A phenylalanine on one strand of the target, a viral DUF7352 domain-containing protein, offered its broad nonpolar ring to a helical minibinder of 93 residues.

Target: MKTIHRFPLRFIGDTELDLPKSAQVLSLTLHPNGQSMLYCVVDEGDTNKRKVTVRGIMTGEGFELEELGRVPFFLGTLNSLDGFVSHFFITEDTKFHIKRIDHV

Starting binder: GKLREYDKLFEKALKGASPEVKRLARRARRDIKRFVREMRRKAKKGISEEEFYREIRRARREFLKRYRGPDPKMYYLLAILLYGYLSPDVIYD

That residue, Phe84, met the binder's Leu64 on helix 3 and Tyr75, Ala79, Leu82 and Tyr83 on helix 4. All structures were predicted, and each edit's effect was judged by computation rather than measured. The starting binder served as the first lead.

## Round 1: Glu5 and Arg57

With proline in place of Glu5 and glutamine in place of Arg57, the binder ranked about the same. It lost a salt bridge to target Arg10 and a hydrogen bond to the backbone of target Asn33, suggesting that neither was essential. The edits were not kept.

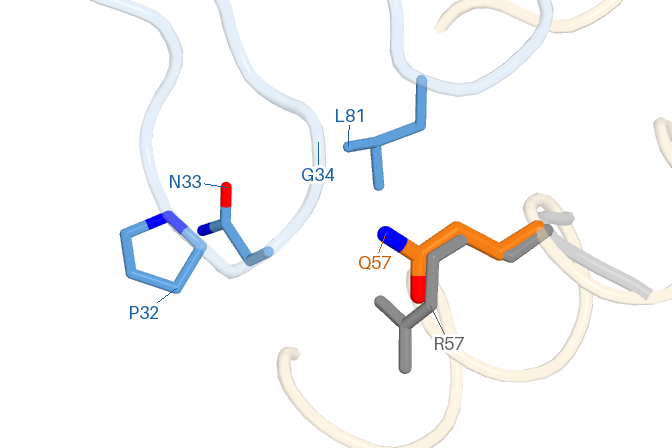
Glutamine (orange) in place of binder Arg57 (gray), with target Pro32, Asn33, Gly34 and Leu81 in blue. The close-ups each come from a single predicted structure, whose polar contacts are dashed; the description keeps to bonds found in a majority of the models.

## Round 2: Ala79

Aspartate in place of Ala79 ranked far worse. The alanine had nestled against target Met58 and Phe84, where burying a charge would probably be costly. The variant could not be placed reliably.

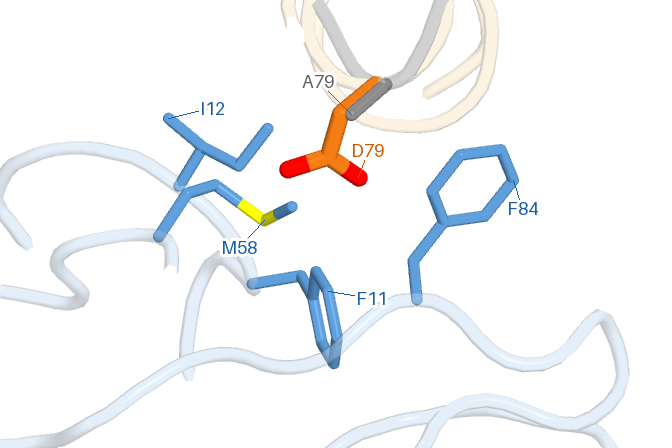
Aspartate in place of Ala79, overlaid on the earlier pose near target Met58 and Phe84.

## Round 3: Tyr6 and Arg60

Phenylalanine in place of both Tyr6 and Arg60 was predicted to weaken binding greatly. Tyr6 had hydrogen-bonded to the backbone of target Ile12, while Arg60 had only grazed target Asp82. No dependable complex emerged, and the two effects could not be separated.

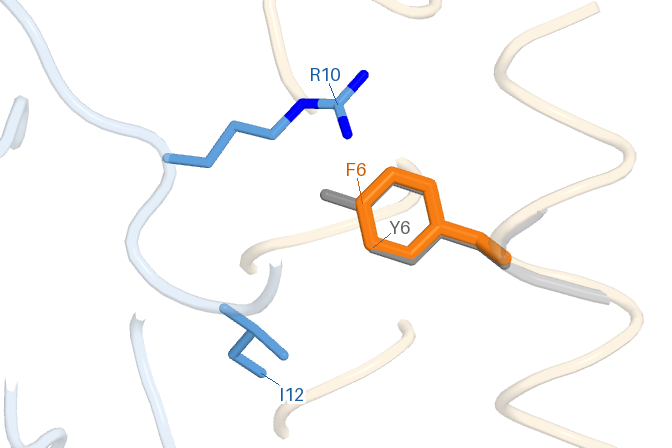
Phenylalanine in place of Tyr6, beside target Arg10 and Ile12.

## Round 4: Tyr75 and Tyr83

With proline in place of Tyr75 and phenylalanine in place of Tyr83, the modelled interface deteriorated sharply. Both tyrosines had rested on target Phe84, and Tyr83 had hydrogen-bonded to target Ser80 and Asp82. The new pose was uncertain, but either a proline disturbing helix 4 or the missing hydroxyl could have been responsible.

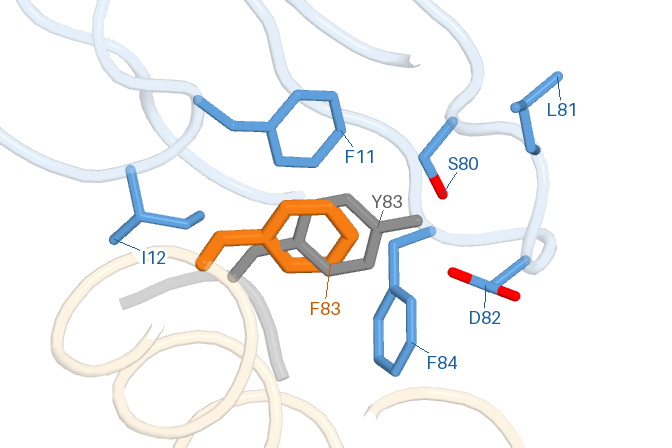
Phenylalanine in place of Tyr83, among target Phe11, Ser80, Asp82 and Phe84.

## Round 5: Tyr6

Phenylalanine in place of Tyr6, now alone, left the ranking essentially unchanged and was not kept. The ring gave up the hydrogen bond to target Ile12 and leaned on target Arg10. This pointed to binder Phe60, alone or in combination, as the problem in round 3.

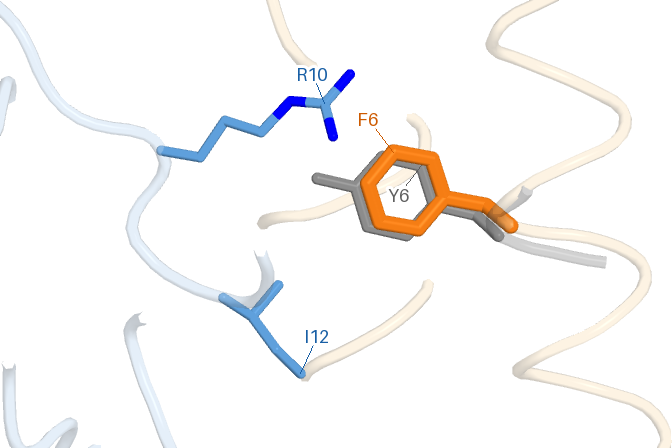
Phenylalanine in place of Tyr6, with target Arg10 and Ile12.

## Round 6: Ala79

Arginine in place of Ala79 ranked far worse, with no trustworthy pose. Both charges had now fared badly here, suggesting that the space against target Met58 and Phe84 suited a small, nonpolar side chain.

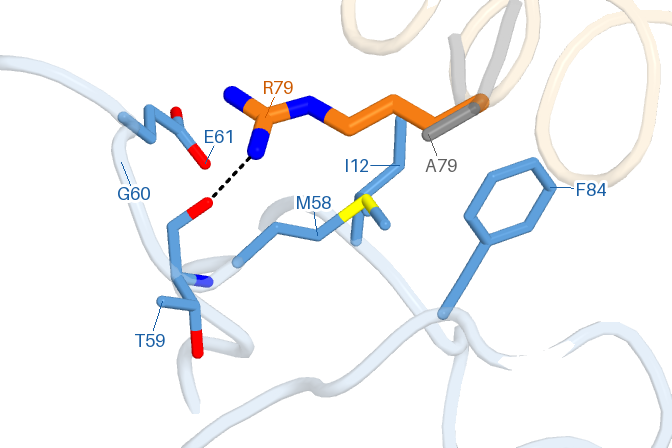
Arginine in place of Ala79, near target Met58, Glu61 and Phe84.

## Round 7: Glu5 and Tyr83

Aspartate in place of Glu5 and isoleucine in place of Tyr83 greatly weakened predicted binding, leaving the binder's placement unresolved. Since Glu5 had seemed dispensable in round 1, suspicion fell on isoleucine, which could reproduce neither the tyrosine's aromatic packing against target Phe11 and Phe84 nor its hydrogen bonds.

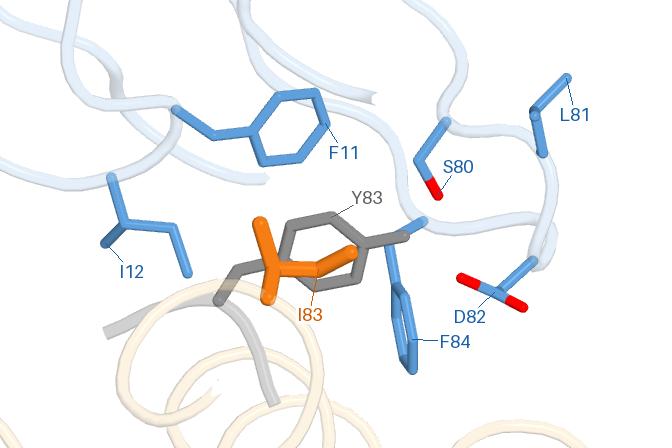
Isoleucine in place of Tyr83, among target Phe11, Ser80, Asp82 and Phe84.

## Round 8: Tyr53 and Tyr76

Glycine in place of Tyr53 and glutamine in place of Tyr76 ranked level with the current lead. Glycine lost contact with target Asn33 and Gln35, and glutamine only brushed target Met58 and Glu61, where Tyr76 had packed. Neither ring appeared indispensable, but the edits were set aside.

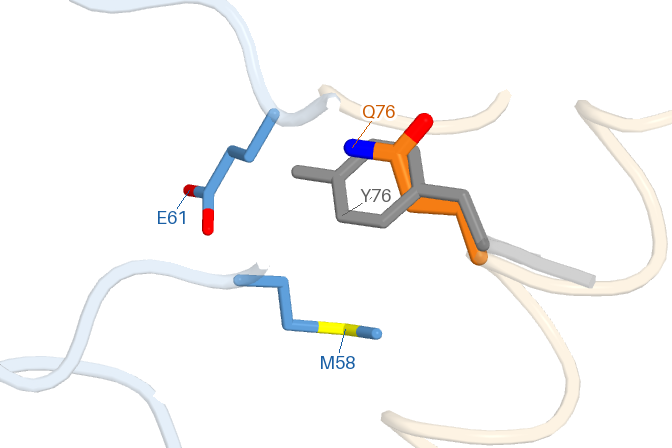
Glutamine in place of Tyr76, beside target Met58 and Glu61.

## Round 9: Leu64 and Tyr76

With valine in place of Leu64 and arginine in place of Tyr76, the modelled interface improved. Valine stayed against target Phe84, and binder Leu78 joined it. Arginine left target Met58 but remained beside target Glu61, whose negative charge may have suited it. Either edit could have supplied the gain, and both were carried forward.

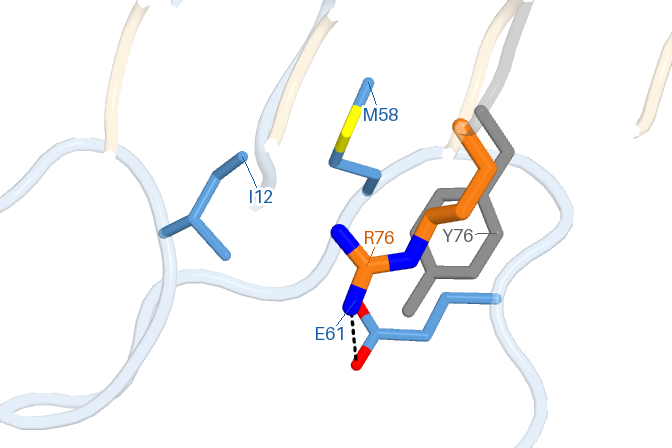
Arginine in place of Tyr76, with target Ile12, Met58 and Glu61.

## Round 10: Leu78

Alanine in place of Leu78 ranked worse than the new lead. It still touched target Phe84, but a methyl group presumably covered less of the ring than leucine had.

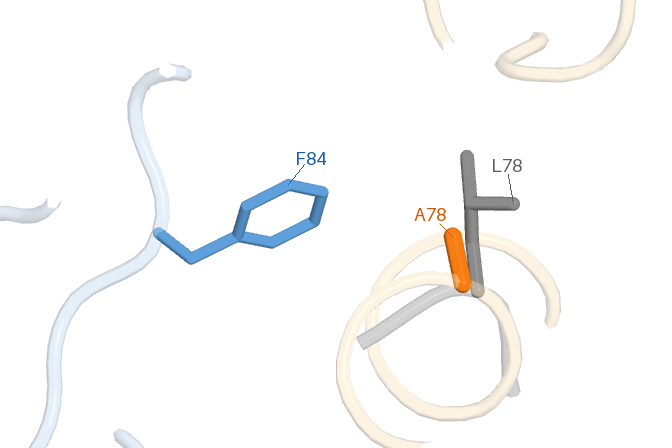
Alanine in place of Leu78, beside target Phe84.

## Round 11: Tyr53 and Tyr83

Leucine in place of Tyr53 and threonine in place of Tyr83 were predicted to weaken binding. Leucine still met target Asn33 but lost target Gln35. Threonine retained target Phe11 while losing target Ile12, Ser80, Asp82 and Phe84. Given the earlier tolerance of glycine at binder position 53, threonine was the likelier cause.

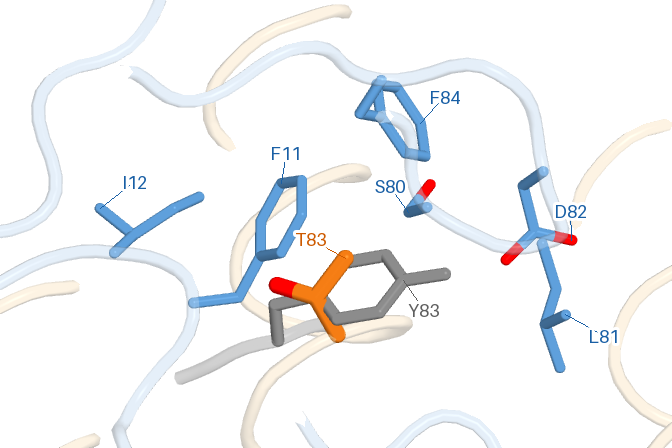
Threonine in place of Tyr83, among target Phe11, Ser80, Asp82 and Phe84.

## Round 12: Asp89

Tryptophan in place of Asp89 was predicted to strengthen binding and entered the current lead. The aspartate, on helix 5, had formed a salt bridge with target Arg10, whereas the indole lay across target Pro8, Leu9 and Arg10. Broader packing apparently outweighed the lost charge pair.

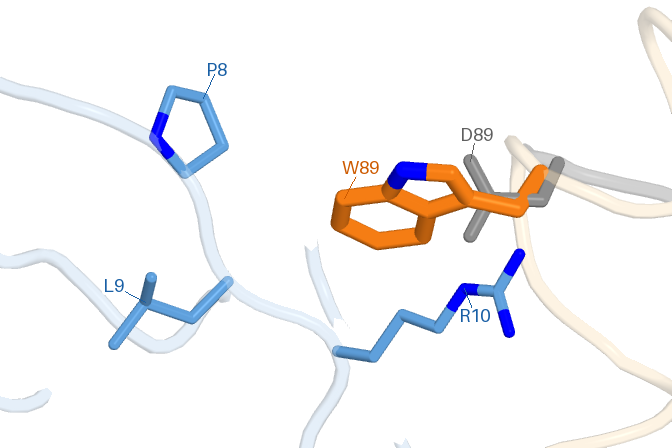
Tryptophan in place of Asp89, alongside target Pro8, Leu9 and Arg10.

## Round 13: Arg57

Glutamine in place of Arg57 made no appreciable difference to the ranking and was not adopted. Like arginine, it hydrogen-bonded to the backbone of target Asn33 and touched target Leu81, so a neutral amide seemed sufficient.

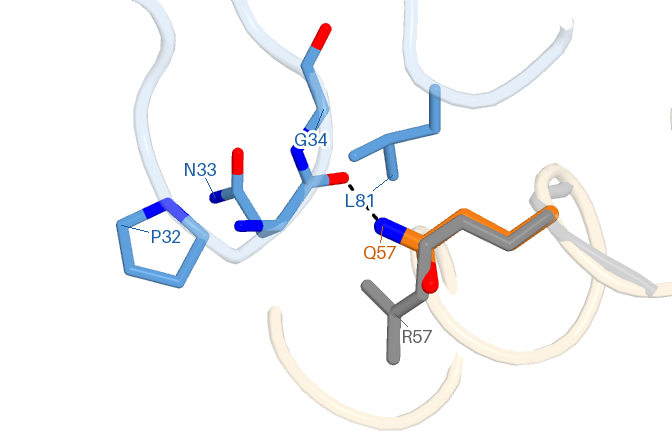
Glutamine in place of Arg57, near target Pro32, Asn33 and Leu81.

## Round 14: Tyr53 and Arg57

The variant with isoleucine in place of Tyr53 and tyrosine in place of Arg57 ranked worse. Both new residues met target Pro32. Isoleucine lost the hydrogen bond to target Gln35, and the bond from binder position 57 moved from the backbone of target Asn33 to that of Pro32. Similar losses had been tolerated before, so the contacts did not clearly explain the decline.

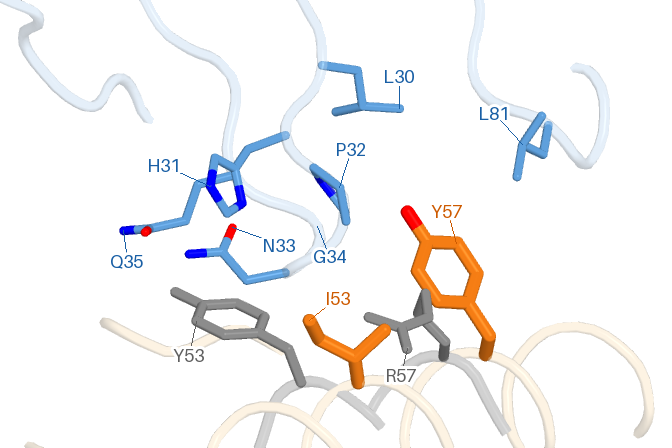
Isoleucine in place of Tyr53 and tyrosine in place of Arg57, with target Pro32, Asn33, Gln35 and Leu81.

## Round 15: Arg76 and Trp89

With tyrosine in place of Arg76 and aspartate in place of Trp89, the modelled interface deteriorated. These original residues made a hydrogen bond to target Glu61 and a salt bridge to target Arg10, respectively. Together they apparently failed to replace arginine's bond to the backbone of target Gly60 and tryptophan's wider packing.

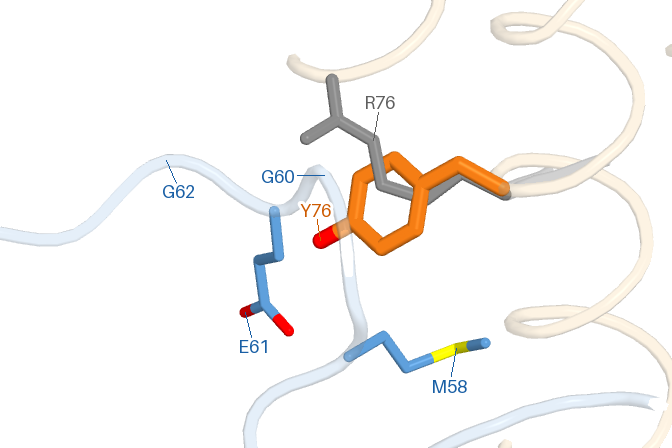
Tyrosine in place of Arg76, near target Met58, Gly60 and Glu61.

## Round 16: Arg60

Isoleucine in place of Arg60 ranked on a par with the current lead and was not retained. It settled against target Asp82, which arginine had only skimmed, but a hydrocarbon probably gained little beside an acidic residue. Binder Arg57 also lost its bond to target Asn33.

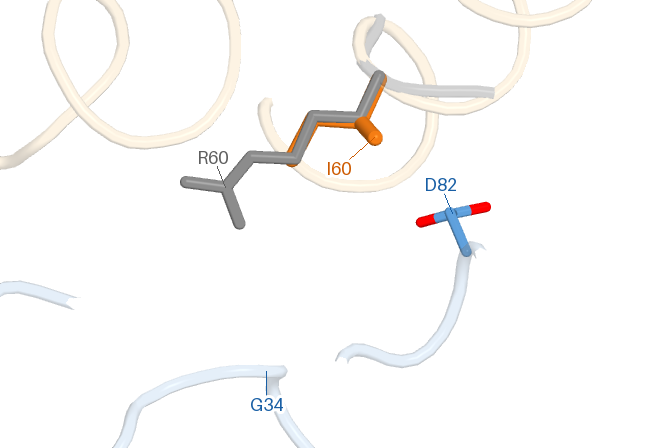
Isoleucine in place of Arg60, with target Gly34 and Asp82.

## Round 17: Tyr6 and Arg60

Asparagine in place of both Tyr6 and Arg60 weakened predicted binding. Asn6 lost the bond to target Ile12 and scarcely reached target Arg10, while Asn60 remained marginal. Because phenylalanine had sufficed at binder position 6, losing the ring was a plausible cause, though binder Tyr53 also parted from target Gln35.

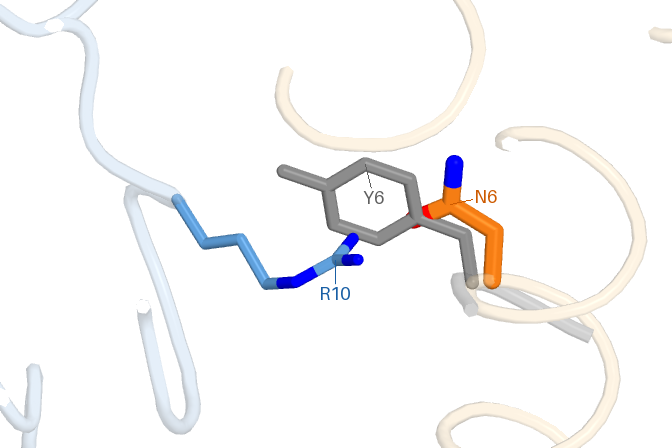
Asparagine in place of Tyr6 near target Arg10, with the old binder overlaid on the new pose.

## Round 18: Arg57 and Lys73

Glutamine in place of Arg57 and isoleucine in place of Lys73 ranked better, and both were kept. Gln57 left target Leu81 and hydrogen-bonded to the backbone of target Pro32 as well as Asn33, while binder Arg76 and Ile80 gained contact with target Met58. Glutamine alone had been neutral in round 13, implicating Ile73 or the pairing. Neither residue at binder position 73 steadily touched the target, so any effect was presumably indirect.

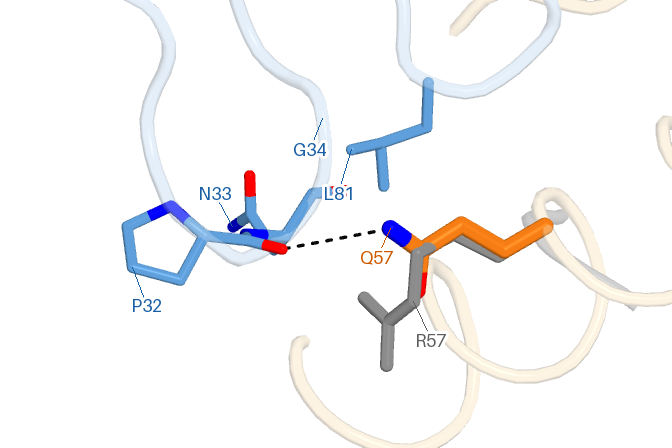
Glutamine in place of Arg57, beside target Pro32, Asn33, Gly34 and Leu81.

## Round 19: Tyr53

Arginine in place of Tyr53 ranked far worse. The tyrosine's contacts with target Asn33 and Gln35 disappeared, arginine found no steady partner, and the binder took a different pose. Glycine had shed the same contacts without evident cost, so the long, charged side chain itself may have been disruptive.

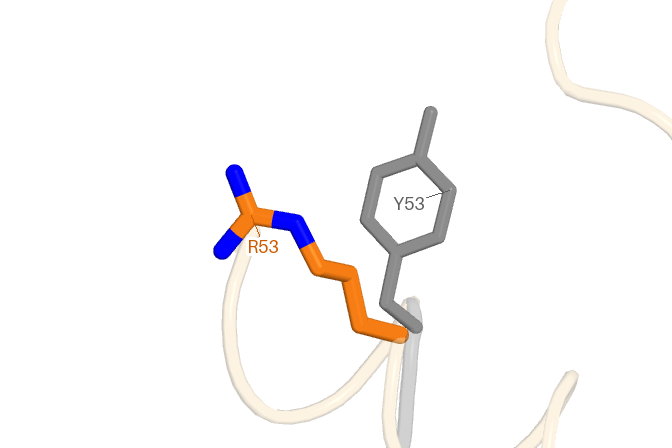
Arginine in place of Tyr53, with the old binder overlaid on the new pose and no target residue close enough to draw.

## What the predictions favored

The best design came from round 18 and ranked far better than the start. It carried Gln57, Val64, Ile73, Arg76 and Trp89, and its interface was predicted with confidence.

Final binder: GKLREYDKLFEKALKGASPEVKRLARRARRDIKRFVREMRRKAKKGISEEEFYREIQRARREFVKRYRGPDPIMYRLLAILLYGYLSPWVIYD

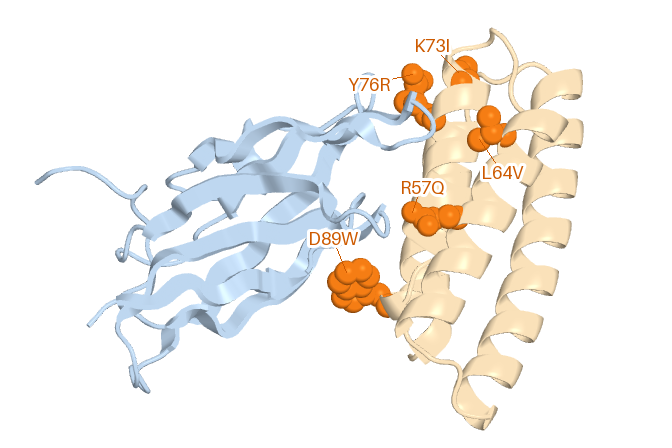
The final complex, with the target pale blue, the binder pale orange and side chains that differ from the start as orange spheres.

The predictions favored a nonpolar enclosure for target Phe84, built from binder Val64, Tyr75, Leu78, Ala79, Leu82 and Tyr83. Within it, they preferred leucine's bulk at 78 and a small, uncharged residue at 79. Tyrosine appeared best at 83, joining aromatic packing to hydrogen bonds with target Ser80 and Asp82, although it was never replaced alone.

Around that core, they favored tryptophan at binder position 89 against target Pro8 to Arg10. More tentatively, the binder was best served by an aromatic ring at 6, a flexible hydrogen-bond donor at 57, isoleucine at 73, and arginine at 76 together with valine at 64. The clearest things to avoid were charge at 79, arginine at 53 and trimming Leu78 to alanine, while proline at 75 and phenylalanine at 60 remained suspect.